The binder covers a mostly helical surface of a LAGLIDADG homing endonuclease from Bacillaceae, where aromatic and aliphatic side chains lie among charged ones and neighbouring loops complete the site. The binder is a helical miniprotein of 68 residues.

Target sequence: MFLTYEDLSTIFSDIMGTKEFDLDYQTVSLKADLYQPKGLYIPVDSTSCDLQQAIANGAVGVVWEKGRAIPKYTPNHFPVFYTDDPARAVKEVFLAYRAKISGKKMAKKDKTNFLFLDEKLLKEFYETYDNAVIAAKFNKLIEQFREEKE

Starting binder: SSPAMRRALREAARLFRELRRESPPDRDGEIEFVFEFILVLAGLLMAGALTPRQFLRAVRQLIREARQ

Structure prediction before any mutation:
Amino acid sequence: MFLTYEDLSTIFSDIMGTKEFDLDYQTVSLKADLYQPKGLYIPVDSTSCDLQQAIANGAVGVVWEKGRAIPKYTPNHFPVFYTDDPARAVKEVFLAYRAKISGKKMAKKDKTNFLFLDEKLLKEFYETYDNAVIAAKFNKLIEQFREEKE
Amino acid sequence: SSPAMRRALREAARLFRELRRESPPDRDGEIEFVFEFILVLAGLLMAGALTPRQFLRAVRQLIREARQ
């Protein structure tokens, strides 16, 4: 069971592009440079926003901040979900999806993949790793995703 | 990176470790949800969309709700 265009239409009220209520979103990404097949791209940092790259990597919809001009190269049919707070939108989309699949047993290939910092840690968590090991990997992973531009 | 960000990330990891250690196996689905959501919040922190204080507040609230 995937996140769908219909699910997003209940979260967002300001939507442009073609209405495809049955469109499945197989990935959700905050970054443009990740492979994101059938993806929902949610740029939360305007300095790293690159819609063209996200589309090239497989995005089939975008959550876009109101008041920013969307690039003119954006296909007319491309779904655009407008928000006044992209960070809140990430949380709302994640929570709505988790509520949708709550209590359902599904194969990983049948779930929307939120491209998290390290999906490997999530798999290891379910395969009986020690709590201390998981916490250490979590801390190391977060340190790795800290931007090194300072 | 700021020292405050590093401290917030370490504290979040500590809080999750405590929750997982305290949780019986039949709560693994809830613990997965908590871990996934903390990773989403950490992504927002690293992208500059949350301050360290906002991040920790959200993590602490999430952990409290999971303990209920």

All structures and changes in binding described here are computed, and none has been measured. Each step makes one or more substitutions in the reference, the best design so far. The first reference is the starting binder, which the model cannot place reliably on the target.

## Step 1: Asp28Glu and Leu39Gln

With Asp28Glu and Leu39Gln in binder helix 2, computed binding goes up sharply. The binder now has a defined pose, with Gln39 against target Leu117 and Glu28 making no lasting contact. Gln39 is the likelier contributor, but the two are not tested separately. Both enter the reference.

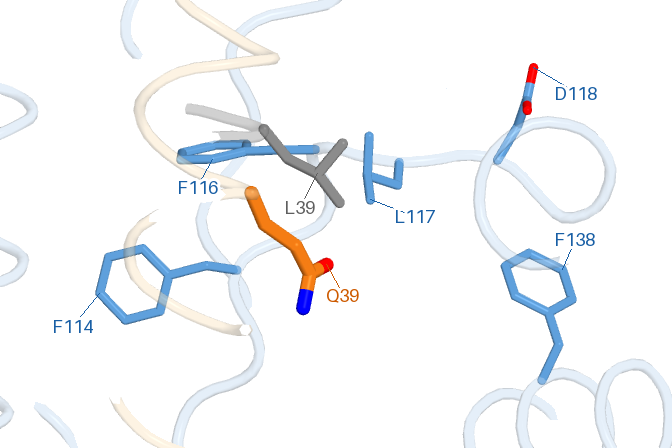
Leu39Gln, with the old side chain in gray, the new in orange, and target residues, including Phe116 and Leu117, in blue. Throughout, dashed lines are the polar contacts of just the one model drawn; the description keeps to bonds found in a majority of the models.

## Step 2: Phe33Val and Ala42Leu

Phe33Val and Ala42Leu, both in helix 2, rank far worse and are discarded. In the reference, Phe33 rests on target Phe94, Leu95 and Arg98, while Ala42 grazes target Leu117. The variant has no reliable pose, which could reflect lost aromatic packing, crowding by leucine, or both.

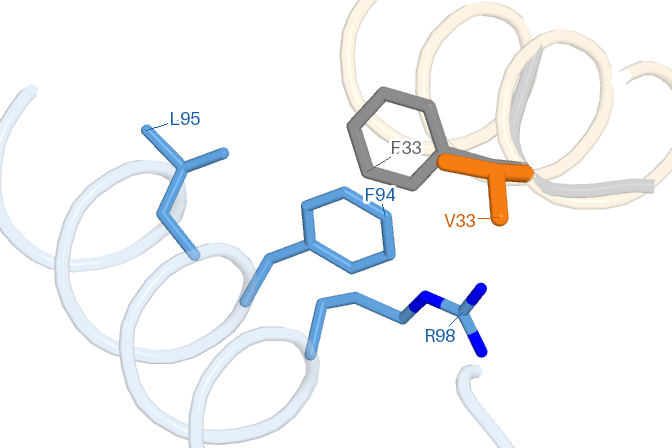
Phe33Val overlaid on the reference pose, with target Phe94, Leu95 and Arg98.

## Step 3: Leu44Phe

Leu44Phe in helix 2 is far inferior by the score and is dropped. Binder Leu44 nestles among target Val44, Ala87, Val90 and Lys91. With phenylalanine the binder's placement becomes uncertain, suggesting that this niche cannot take a rigid ring.

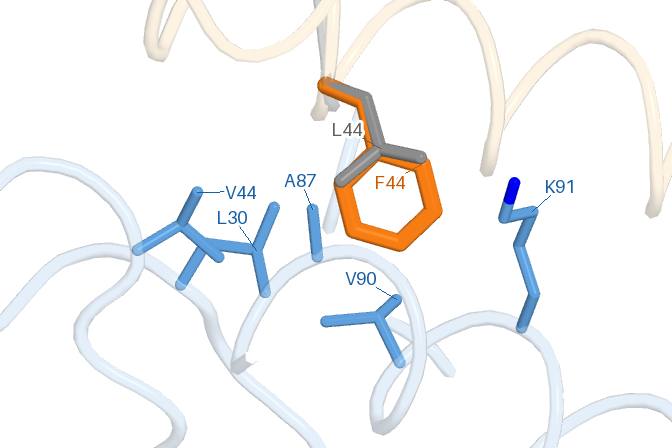
Leu44Phe overlaid on the reference pose, with target Val44, Ala87, Val90 and Lys91.

## Step 4: Ala13Phe

Ala13Phe in helix 1 is predicted to bind more tightly and is kept. Alanine touches target Glu124 and Phe125, whereas the ring reaches target Leu117, Leu122, Phe125 and Tyr126. Nearby, binder Leu9 and Arg10 gain contact with target Phe125, and binder Arg17 loses a hydrogen bond to the backbone of target Glu124. Greater hydrophobic burial probably outweighs that loss.

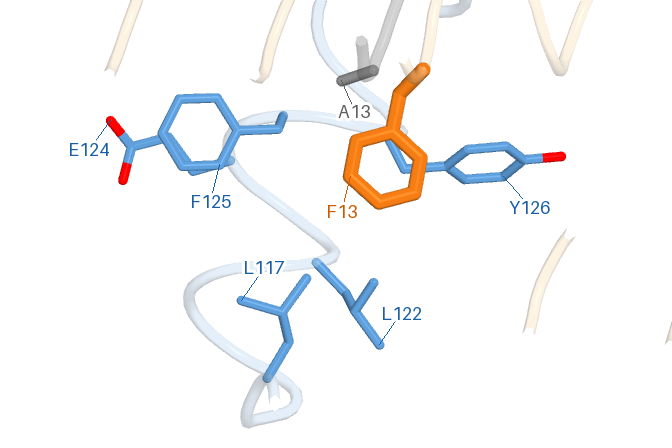
Ala13Phe with target Leu117, Leu122, Phe125 and Tyr126.

## Step 5: Ala58Glu

Ala58Glu in helix 3 ranks better and joins the reference. Alanine has no stable partner, but glutamate forms a salt bridge with target Lys91. This charge pair plausibly explains the gain, although binder Arg17 loses a hydrogen bond to the backbone of target Phe125.

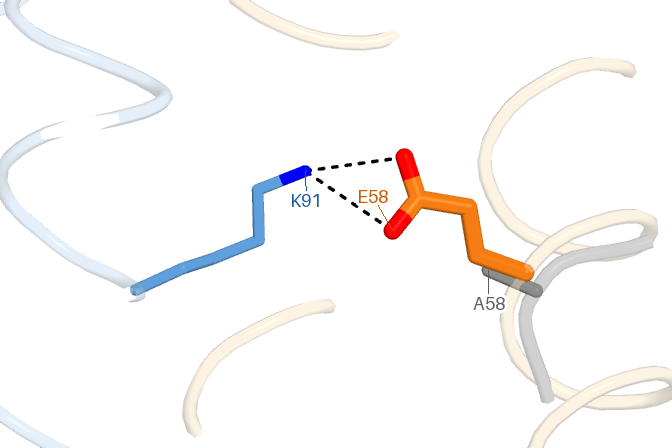
Ala58Glu with target Lys91.

## Step 6: Phe37Ser and Val40Ile

Combining Phe37Ser and Val40Ile in helix 2 sends computed binding steeply down, and neither is retained. Reference Phe37 lies against target Lys91, Phe94 and Leu95, and binder Val40 against target Phe94 and Phe116. No dependable pose remains. Loss of the ring is a likely cause, though the bulkier isoleucine may contribute.

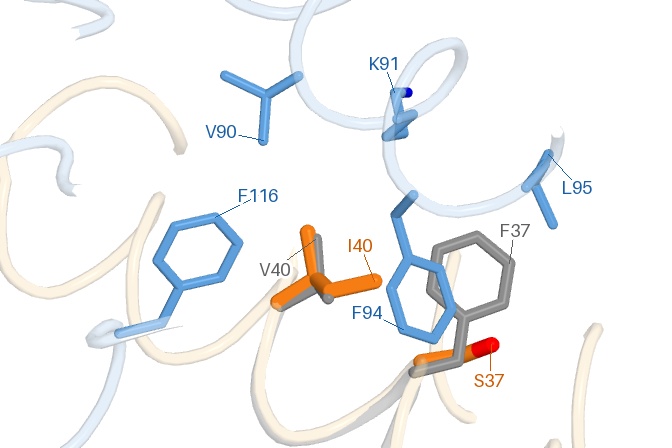
Phe37Ser and Val40Ile overlaid on the reference pose, with target Lys91, Phe94, Leu95 and Phe116.

## Step 7: Arg6Glu

Arg6Glu in helix 1 is predicted to bind more weakly, so the reference stands. Arginine pairs with target Glu124 and leans on target Phe125. Glutamate, presumably repelled by Glu124, instead meets target Ile134 and Lys137 in a shifted pose. Its salt bridge to Lys137 apparently does not compensate, and binder Phe13 also leaves target Leu122 and Phe125.

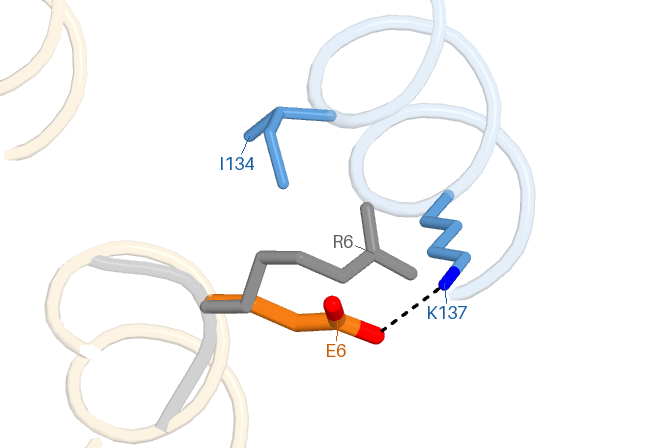
Arg6Glu with target Ile134 and Lys137, the earlier binder overlaid on the new pose.

## Step 8: Phe35Tyr and Phe37Leu

By the model, Phe35Tyr with Phe37Leu in helix 2 is much less likely to bind, and the pair is set aside. Position 35 loses its light touch on target Leu122, and Leu37 keeps only target Leu95, giving up Lys91 and Phe94. The binder moves, breaking the bridge from its Arg6 to target Glu124. Either substitution could be responsible.

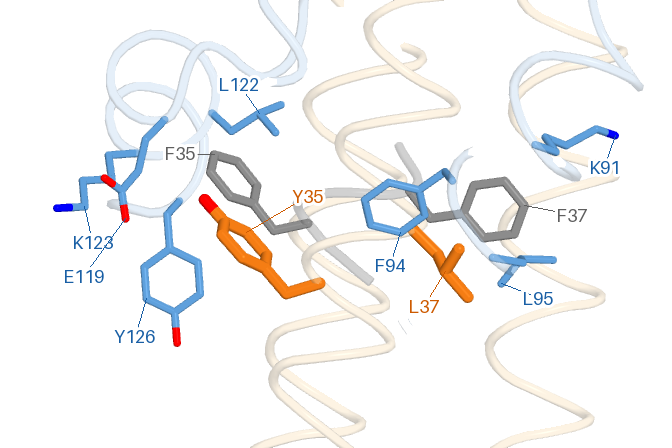
Phe35Tyr and Phe37Leu with target Lys91, Phe94, Leu95 and Leu122.

## Step 9: Gly29Glu and Phe37Tyr

Gly29Glu and Phe37Tyr in helix 2 are together superior by the score, and both are carried forward. Where glycine only brushes target Arg98, Glu29 hydrogen bonds to target Ser102 and the backbone of Gly103. Tyr37 retains target Phe94 but loses Lys91 and Leu95. The new hydrogen bonds may drive the gain, though their effect is not isolated.

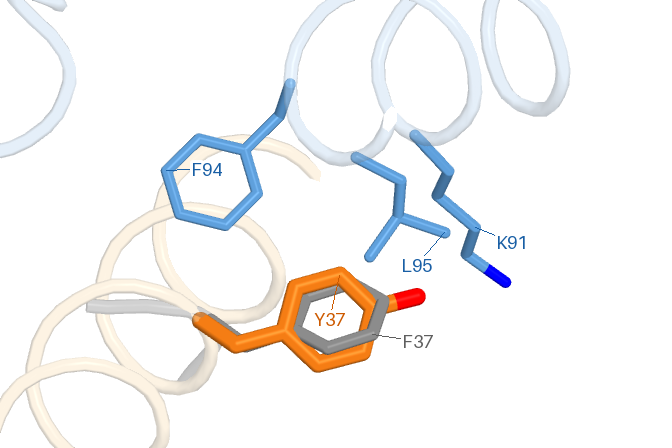
Phe37Tyr with target Lys91, Phe94 and Leu95.

## Step 10: Glu36Leu and Tyr37Gln

The helix 2 pair Glu36Leu and Tyr37Gln ranks far worse and is not adopted. Leu36 still contacts target Phe94 and Arg98 but cannot replace glutamate's salt bridge to Arg98. Gln37 leaves target Phe94 and scarcely reaches Leu95. The pose changes and binder Glu29 loses its hydrogen bonds, so both the charge and the ring may help position this helix.

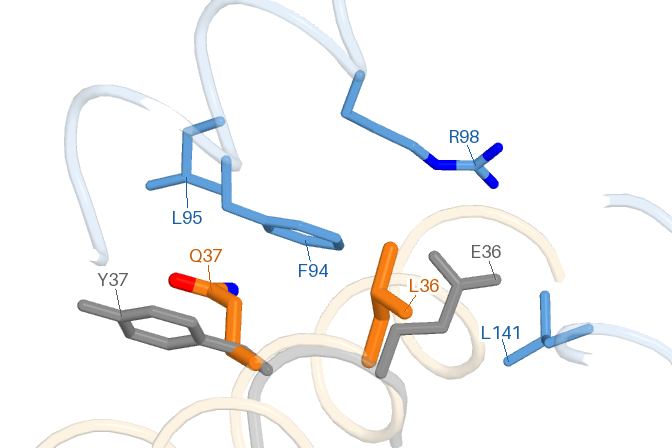
Glu36Leu and Tyr37Gln with target Phe94, Leu95 and Arg98, the earlier binder overlaid on the new pose.

## Step 11: Phe33Glu

For Phe33Glu in helix 2, computed binding falls greatly, and phenylalanine stays. Glutamate keeps contact with target Arg98 but loses Phe94 and Leu95, and the displaced binder pulls its Phe13 off target Leu122 and Tyr126. Despite the nearby positive charge, this position appears to need hydrophobic bulk.

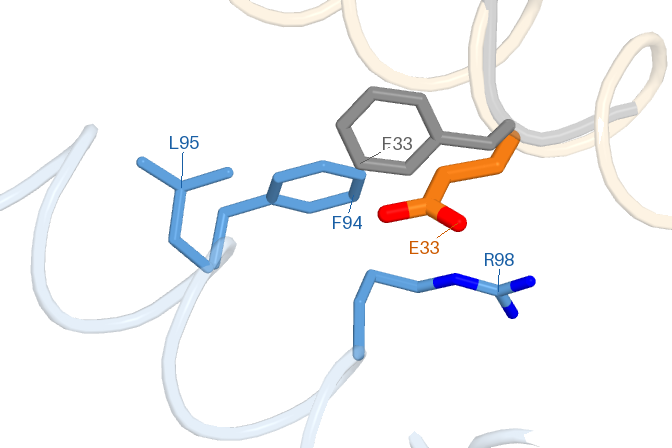
Phe33Glu with target Phe94, Leu95 and Arg98.

## Step 12: Gln39Leu and Glu58Ala

Gln39Leu in helix 2 and Glu58Ala in helix 3 give a design predicted to bind far more weakly, and both are rejected. The salt bridge to target Lys91 disappears. Leu39 keeps target Leu117 but trades Leu122 for Ile142 as the binder shifts, and binder Phe13 loses much of its packing. Leucine may favor a competing hydrophobic placement, but its effect is entangled with the lost charge.

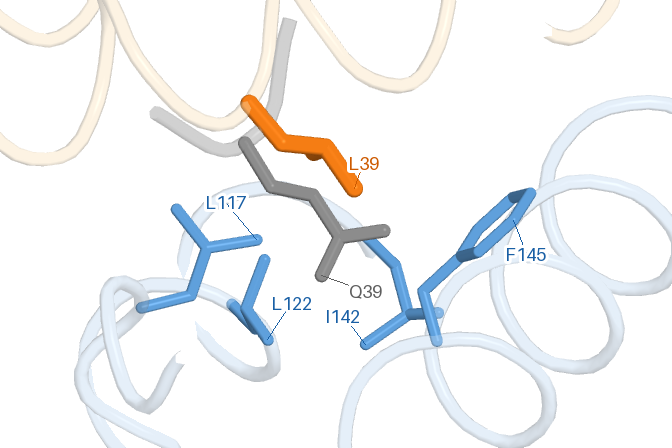
Gln39Leu with target Leu117, Leu122, Ile142 and Phe145.

## Step 13: Phe13Met

Phe13Met in helix 1 leaves computed binding about level, and the reference is unchanged. In an altered pose, methionine keeps target Phe125 and adds Thr128 but gives up Leu117, Leu122 and Tyr126. Binder Phe16 and Phe35 gain contact with target Tyr129, which may offset the losses.

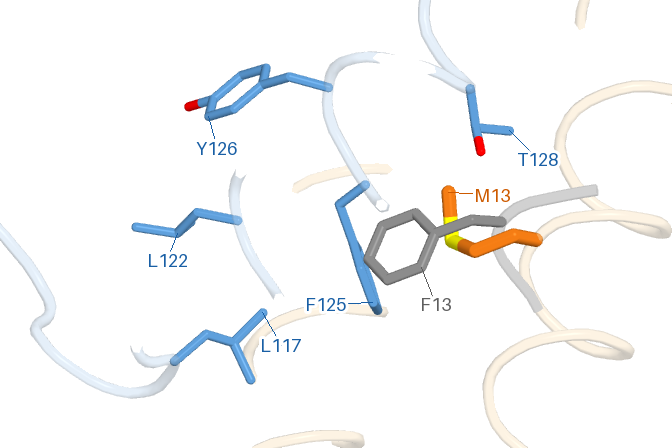
Phe13Met with target Leu117, Leu122, Phe125, Tyr126 and Thr128.

## Step 14: Phe35Ile

Phe35Ile in helix 2 is inferior by the score and is not kept. Phe35 now sits against target Leu122 and Tyr126, whereas isoleucine holds no persistent contact. The binder moves, and its Phe13 loses target Leu117, Leu122 and Tyr126. The shorter, branched side chain probably lacks the ring's reach.

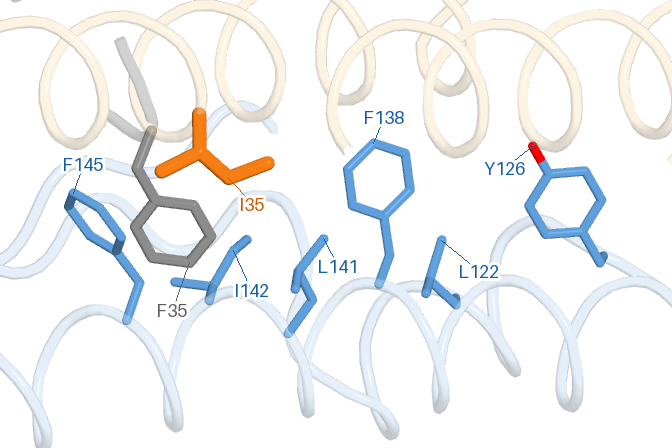
Phe35Ile with target residues including Leu122 and Tyr126.

## Step 15: Glu36Gln and Tyr37Arg

With Glu36Gln and Tyr37Arg in helix 2, the model finds binding much less likely, and both are dropped. The variant cannot be placed with confidence. Glutamine removes the charge that pairs with target Arg98, while arginine replaces the ring on target Phe94 with a positive charge near target Lys91. Either could destabilize the interface.

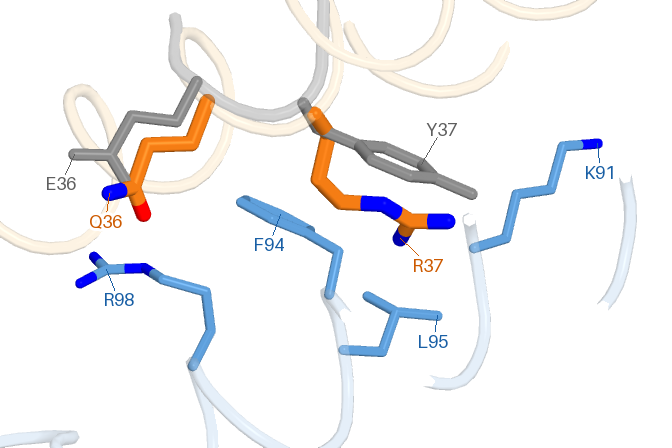
Glu36Gln and Tyr37Arg overlaid on the reference pose, with target Lys91, Phe94, Leu95 and Arg98.

## Step 16: Tyr37Asp

Tyr37Asp in helix 2 ranks far worse, so tyrosine remains. Replacing the ring that covers target Phe94 is by itself enough to leave the pose unresolved. A short, charged side chain is probably costly to bury against this hydrophobic surface.

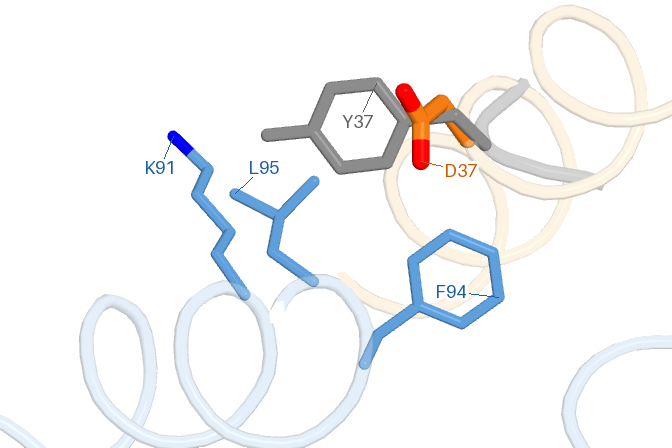
Tyr37Asp overlaid on the reference pose, with target Lys91, Phe94 and Leu95.

## Step 17: Ala47Ser

Ala47Ser in helix 2 ranks about the same as the reference and is not taken up. Both side chains touch target Val44, and the added hydroxyl appears to be tolerated without benefit.

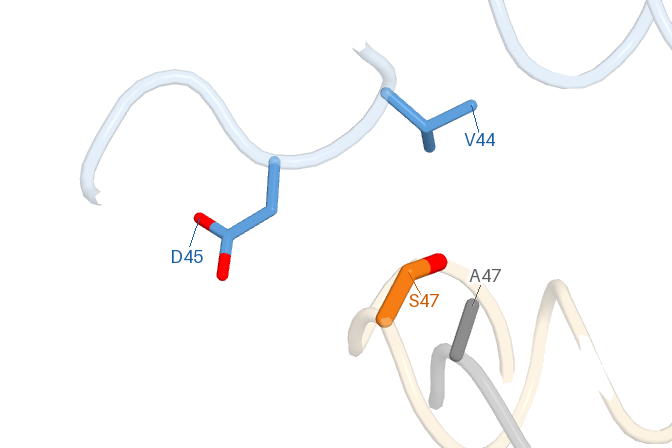
Ala47Ser with target Val44 and Asp45.

## The resulting design

The best design is that of step 9, which ranks far better than the start and has a confidently predicted interface. It carries Ala13Phe, Asp28Glu, Gly29Glu, Phe37Tyr, Leu39Gln and Ala58Glu.

Final binder: SSPAMRRALREAFRLFRELRRESPPDREEEIEFVFEYIQVLAGLLMAGALTPRQFLREVRQLIREARQ

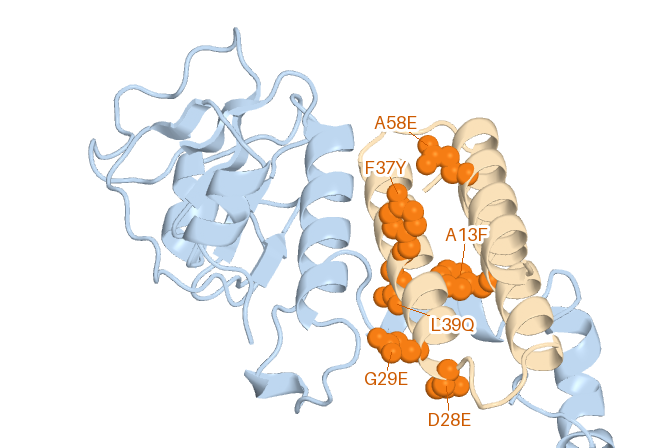
The final complex, with the target in pale blue, the binder in pale orange and side chains that differ from the start as orange spheres.

## What the target favors

The predictions favor covering two hydrophobic patches. Around target Phe94, they prefer phenylalanine at binder position 33 and phenylalanine or tyrosine at 37, with binder Val40 and Leu44 extending the packing and alanine or serine serving at 47. Around target Leu117, Leu122, Phe125 and Tyr126, they prefer a large hydrophobic residue at binder position 13 and phenylalanine at 35. Glutamine is favored at 39, although only paired substitutions support this.

Complementary charges border these patches: binder Arg6 with target Glu124, binder Glu36 with target Arg98, and binder Glu58 with target Lys91. Binder Glu29 adds hydrogen bonds to the target loop at Ser102. Of these binder positions, only 6 and 58 are tested alone.

The predictions argue against an acidic residue at binder position 6, 33 or 37, phenylalanine at 44 and isoleucine at 35. Every variant lacking an aromatic ring at 33 or 37 ranks far worse, so those rings are the features the model most consistently favors keeping.